# Side-chain replacements in a nanobody against a bacterial plasmid stabilization system protein

The target, a bacterial plasmid stabilization system protein: MYRIVFHKLVEEDLKKIDKSDVEKIFKTIEKKLMIDPISFGKPLIGELKGCRRLRIGIYRVVYRFDGEKVLVFILKIGFRRNSEVYMEAAKRINLPKVMC

The starting nanobody, numbered sequentially along the chain: QVQLVESGGGSVQAGGSLRLSCAASGYSLRLMDVGWFRQAPGKEREGVAALLPFIFKTYYADSVKGRFTVSLDNAKNTVYLQMNSLKPEDTALYYCAAAEGTGGGGLRPSDYDYWGQGTQVTVSA

Modelled complex:
Amino acid sequence: MYRIVFHKLVEEDLKKIDKSDVEKIFKTIEKKLMIDPISFGKPLIGELKGCRRLRIGIYRVVYRFDGEKVLVFILKIGFRRNSEVYMEAAKRINLPKVMC
Amino acid sequence: QVQLVESGGGSVQAGGSLRLSCAASGYSLRLMDVGWFRQAPGKEREGVAALLPFIFKTYYADSVKGRFTVSLDNAKNTVYLQMNSLKPEDTALYYCAAAEGTGGGGLRPSDYDYWGQGTQVTVSA
């Protein structure tokens, strides 16, 4: 089972999301990404090569994982609109914790 | 990076109550595993309570179950330990701890990466 580590800026992402939807997002991450981060998300390309995205209704979770350390690193949680979530996740990829 | 500051300790007679606070800076506690620990003189540090906000779980040591309650105020980035029906055996230095990697935390000190300096709780007979 994978441990989940959040980028520190994810708290700012969550402040924009209704409390009930934050709970749904957390439960979905637990049920899917903690179990199988490969099967439930799809790979991204370009600046986000090596990252994946998970769809949760109108939300997108951008993440990467390390199978050796058994870690999922959540980069960004955002709305699906005009690729905004992916552009902002790309800015964060240059600030990863040591997990990668 | 993450700094934890405990407060709310003090002296109280048996049967009394105290509320400990753990204020965090540098990272949001709702995205971490948080634990309360205590250490009496001459004893090993032991887990008292843990709060895992991401997976909506709490844990308590058997010795405090039903008397202590852990909670989070996300707006203040602060975790509380409400301690009721205090006993002299609860006398100890109480520590707040936190860990990245949500979901792996429990009542073992090795589960945690960041530690506060502690706040003293003294319960007189």
């Amino acid at each position: 089972m994978y441990r989940i580590v959040f980028h520190k800026l994810v708290e700012e992402d969550l402040k924009k999301i209704d409390k009930s939807d934050v709970e749904k997002i957390f439960k979905t991450i637990e049920k899917k990404l903690m179990i199988d981060p490969i099967s439930f998300g799809k790979p991204l390309i370009g600046e986000l090569k090596g990252c994946r995205r998970l769809r949760i209704g109108i939300y997108r979770v951008v993440y990467r994982f390390d199978g050796e350390k058994v870690l999922v690193f959540i980069l960004k949680i955002g709305f699906r609109r005009n690729s905004e979530v992916y552009m902002e996740a790309a800015k964060r990829i240059n600030l990863p914790k040591v997990m990668c | 990076q993450v700094q934890l500051v405990e407060s709310g300790g003090g002296s109280v007679q048996a049967g009394g109550s105290l509320r400990l606070s753990c204020a965090a800076s540098g990272y949001s506690l709702r995205l971490m595993d948080v634990g309360w620990f205590r250490q009496a003189p001459g004893k090993e540090r032991e887990g008292v309570a843990a709060l895992l906000p991401f997976i909506f779980k709490t844990y308590y040591a058997d010795s405090v179950k039903g008397r202590f309650t852990v909670s989070l105020d996300n707006a203040k980035n602060t975790v509380y330990l409400q301690m009721n029906s205090l006993k002299p055996e609860d006398t100890a230095l109480y520590y707040c701890a936190a860990a990245e990697g949500t979901g792996g935390g429990g009542l073992r000190p090795s589960d945690y990466d960041y530690w506060g300096q502690g706040t003293q709780v003294t319960v007189s007979a």

All structures and binding effects described here are computed, not measured.

## Trial 1: I55R, G101P and T102G

The predicted interaction benefits from I55R, G101P and T102G. In CDR2, R55 keeps isoleucine's contact with target E30 and adds a salt bridge. In CDR3, the backbone hydrogen bond to target strand residue I4 passes from T102 to P101, whose ring may steady the loop. Their separate contributions are unknown, and all three enter the working design.

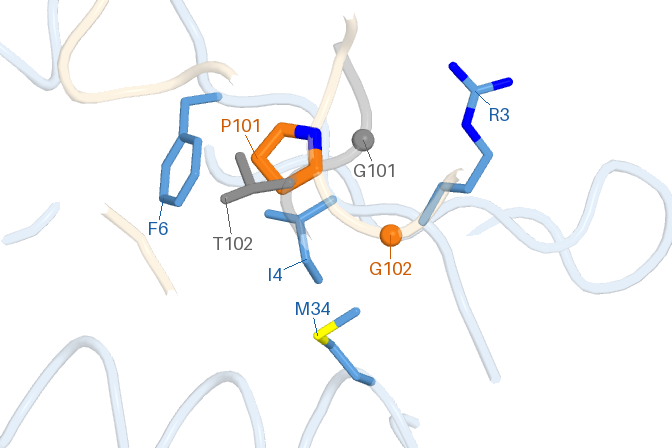
G101P and T102G by target R3, I4, F6 and M34, the old binder laid onto the new pose, with old side chains gray, new ones orange and target residues blue. Only one of the repeated predictions is pictured each time, with dashes for its possible hydrogen bonds; some don't hold up in repeat predictions, and the text doesn't count them.

## Trial 2: M32L and G105P

Together, M32L and G105P help predicted binding. CDR1's L32 reaches target M99, which methionine did not hold, although the bridge from R55 to target E30 lapses. Position 105 stays off the target, so any benefit there may come from stiffening CDR3. Both replacements are kept.

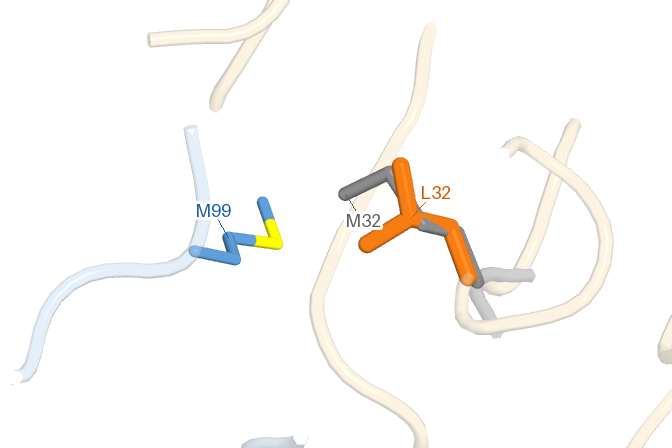
M32L beside target M99.

## Trial 3: P53F

P53F is probably much looser than the working design. Proline in CDR2 only grazes target F26, whereas phenylalanine rests against both F6 and F26. Meanwhile binder L31 loses target V10 and E11, and R55 loses target E30, suggesting that the ring displaces its neighbors. P53 stays.

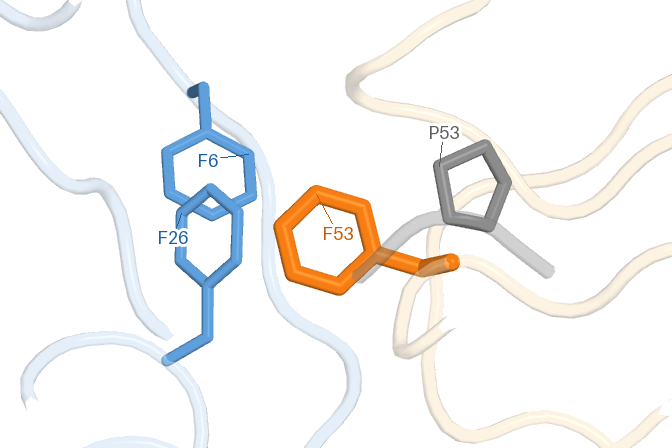
P53F with target F6 and F26.

## Trial 4: G26K and Y27R

Introduce G26K and Y27R and you get a predicted decline in binding. CDR1's Y27 hydrogen-bonds to the target's F6 backbone and lies against K8 and M99; neither new residue holds the target. Losing those contacts, and putting positive charges near target K8, could explain it. Both are dropped.

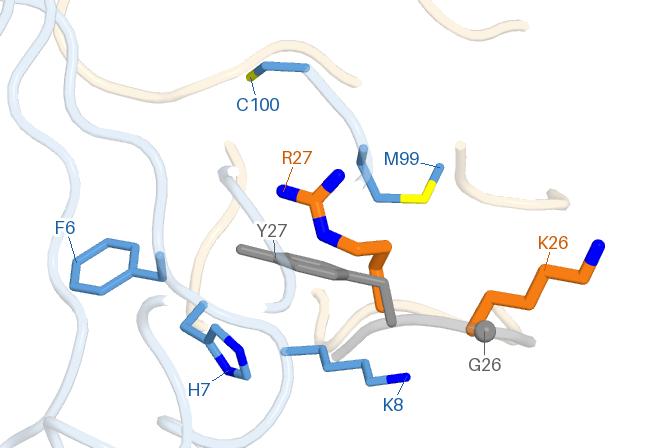
Y27R and G26K near target F6, H7, K8, M99 and C100.

## Trial 5: G26Y, P101R and D113E

The modelled interaction is essentially unaffected by G26Y, P101R and D113E. R101 trades proline's backbone bond with target I4 for one with R3, and touches target V5 and L71. Y26 and E113 hold nothing, while binder F54 loses target I29 and E30. Gains and losses may cancel, and the working design stands.

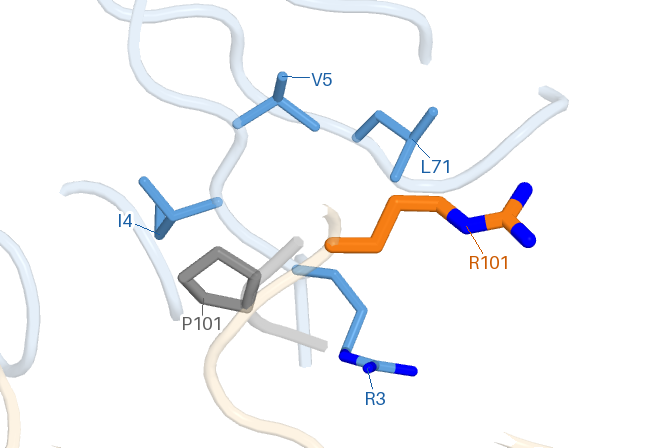
P101R among target R3, I4, V5 and L71, the old binder laid onto the new pose.

## Trial 6: G26I and P53V

G26I with P53V badly hurts predicted binding. I26 finds no partner. V53 meets target F26 more fully than proline does, but R55 leaves target E30, as it did with P53F. That parallel points toward position 53, though G26I may contribute. Neither is kept.

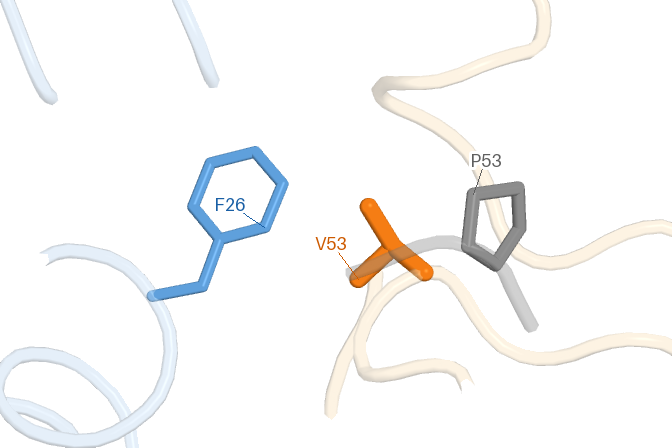
P53V against target F26.

## Trial 7: R30Y, L31Y and F56R

The variant carrying R30Y, L31Y and F56R probably binds far more loosely, and cannot be placed reliably. In the working design, R30 forms a salt bridge with target E11, L31 nestles among target F6, V10 and E11, and F56 covers target E23 and F26. Lost charge pairing or disturbed hydrophobic fit could be responsible. All three are discarded.

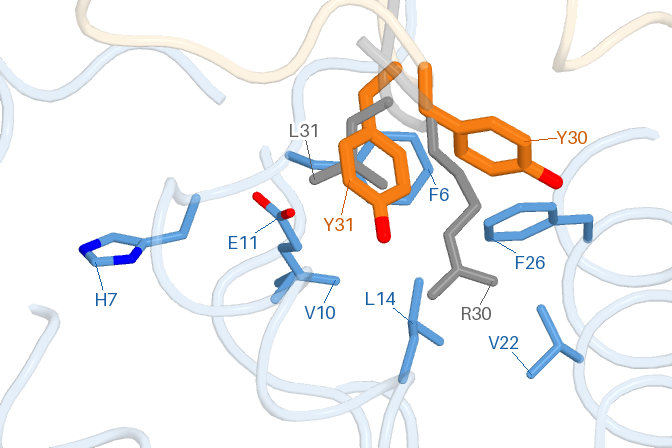
L31Y and R30Y with target F6, H7, V10, E11, L14, V22 and F26.

## Trial 8: R55Y

R55Y brings a steep predicted decline in binding. Tyrosine still touches target E30 but cannot complement its charge. Farther away, S28's hydrogen bond to target E11 and E100's salt bridge to target R3 disappear, so the ring may shift the whole fit. R55 remains.

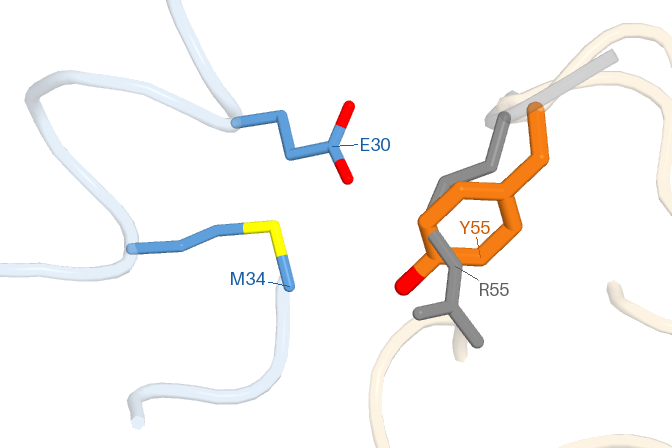
R55Y near target E30 and M34.

## Trial 9: Y27E, S28R and P101E

The predicted interaction suffers greatly with Y27E, S28R and P101E, and the model settles on no trustworthy arrangement. The original residues hydrogen-bond to target F6, E11 and I4, respectively. Charged replacements may upset these separate anchors together, but none can be singled out, and none is kept.

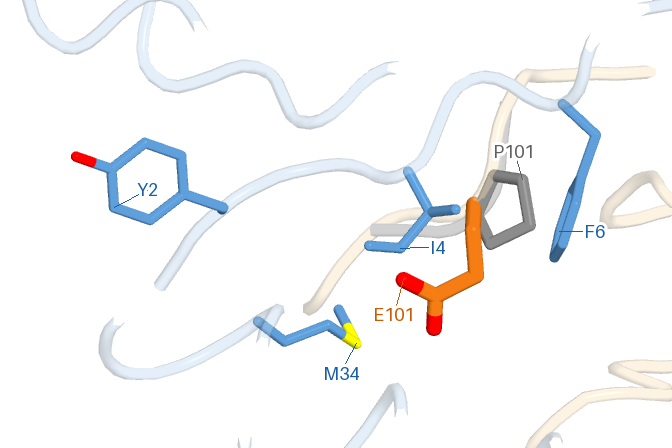
P101E near target Y2, I4, F6 and M34, the variant laid onto the earlier design's pose.

## Trial 10: S28A and D113Q

S28A with D113Q is neutral for predicted binding. Alanine gives up the hydrogen bond to target E11 but stays against it, and Q113 brushes target R3 just as aspartate does. The serine hydroxyl looks dispensable, perhaps because binder R30 and N74 also engage that glutamate. The working design is unchanged.

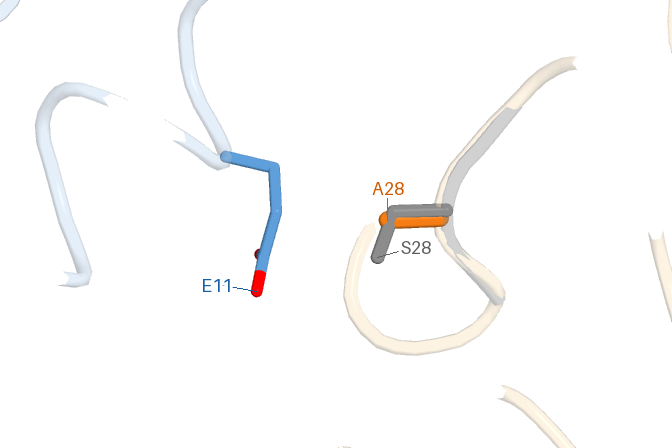
S28A beside target E11.

## Trial 11: L32M, D33N and G102S

L32M, D33N and G102S together are probably much looser than the working design. M32 loses target M99, position 33 remains unengaged, and S102, like glycine, only skims target R3 and M34. R55 even regains its bridge to target E30, so the contacts hardly explain a drop this large. The set is dropped.

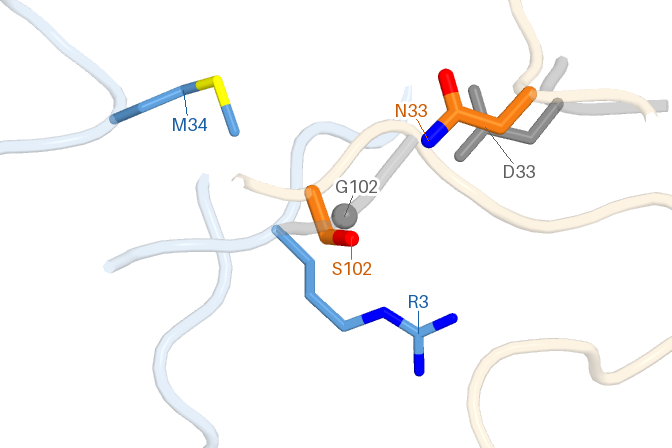
G102S and D33N with target R3 and M34.

## Trial 12: L32N

With L32N alone, predicted binding falls sharply and the complex becomes uncertain. Leucine offers target M99 a nonpolar surface that a polar amide would supply poorly, and it may also support CDR1's shape. L32 stays.

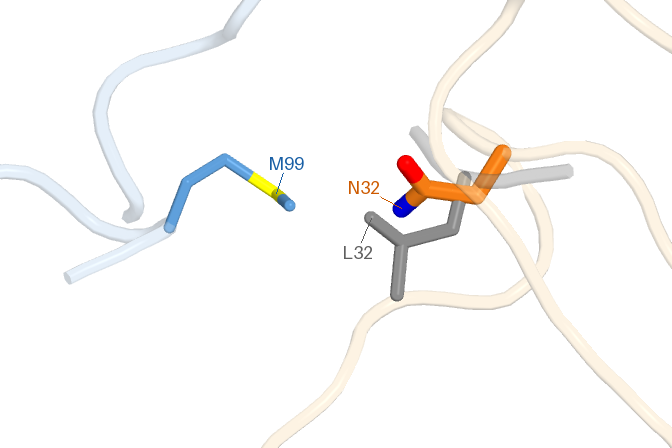
L32N near target M99.

## Trial 13: P53L

The modelled interaction suffers heavily from P53L. Leucine reaches target F6 and F26, and R55 again loses target E30. Every replacement tried here adds local contact yet belongs to a much poorer design, suggesting that proline's compact ring preserves CDR2's shape. P53 is retained.

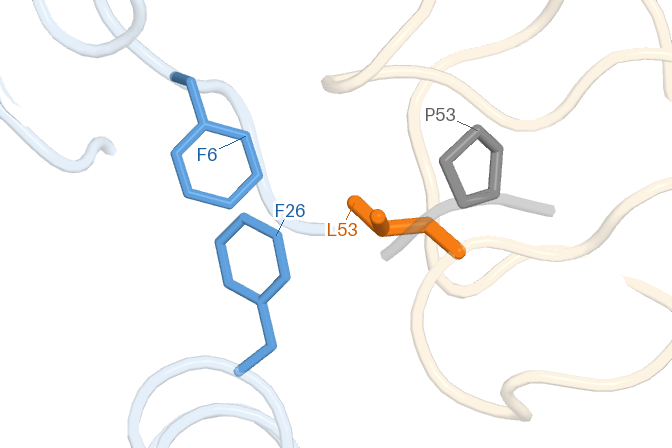
P53L with target F6 and F26.

## Trial 14: E100P

E100P helps predicted binding. This CDR3 position keeps its contact with target V5 but surrenders target M99 and the salt bridge to target R3. The local contacts do not explain the gain; a proline next to P101 may preorganize the loop against the target strand. P100 joins the working design.

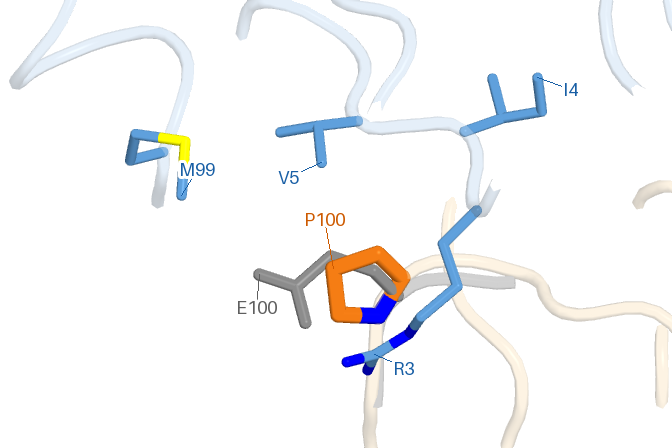
E100P beside target R3, I4, V5 and M99.

## Trial 15: R55G and P105I

R55G with P105I is probably far looser than the working design. G55 loses target E30, and position 105 still touches nothing. Binder F54 slides from target I4 toward L14 and V22, while binder R30 and L31 shed contacts. Either replacement could have loosened a loop, and neither is kept.

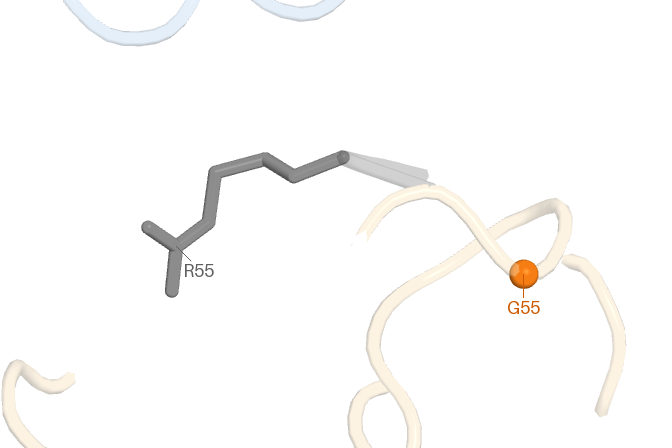
R55G, the old binder laid onto the new pose, with no target residue close enough to draw.

## Trial 16: Y114S

Introduce Y114S and you get no real shift in predicted binding. This CDR3 tyrosine only brushes target M99, and serine loses even that, so the ring appears peripheral. The working design keeps Y114.

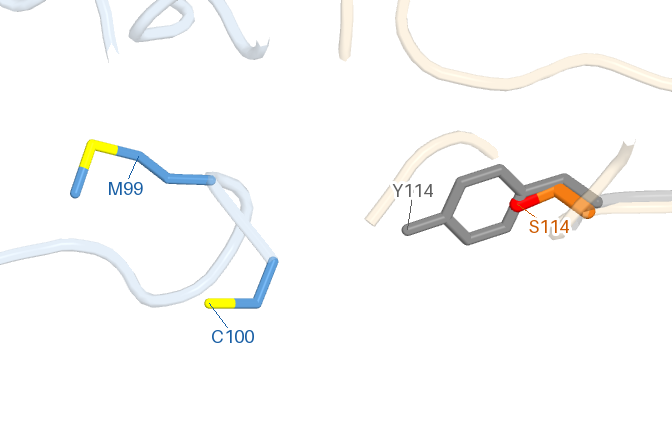
Y114S near target M99 and C100.

## What the target wants from a binder

The best design is that of trial 14, carrying M32L, I55R, E100P, G101P, T102G and G105P. Its interface is confidently modelled, and it is predicted to bind far better than the start: QVQLVESGGGSVQAGGSLRLSCAASGYSLRLLDVGWFRQAPGKEREGVAALLPFRFKTYYADSVKGRFTVSLDNAKNTVYLQMNSLKPEDTALYYCAAAPPGGGPGLRPSDYDYWGQGTQVTVSA

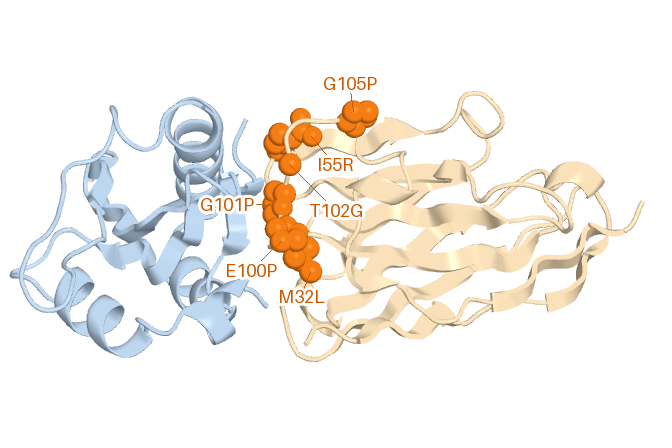
The final complex, target pale blue and binder pale orange, with side chains that differ from the start as orange spheres.

The predictions favor hydrophobic coverage around target F6 and F26, supplied by binder L31, F54 and F56, though none of these was varied alone. Polar anchors surround it: Y27 bonds to the target's F6 backbone, while R30, framework N74 and the apparently dispensable S28 engage target E11. Beside target E30, arginine is preferred at binder position 55, although its salt bridge comes and goes.

Along the target strand, the models favor proline at binder position 100, against target V5, and a backbone hydrogen bond from P101 to target I4. D113 now pairs with target R3. Leucine is favored at binder position 32, even though its contact with target M99 is not evident in the final model.

The predictions argue against replacing binder P53 with larger or branched hydrophobic residues, putting asparagine at 32 or tyrosine at 55, and probably against a charge at 27. Extra contact is of little apparent use here when it unsettles the neighboring residues.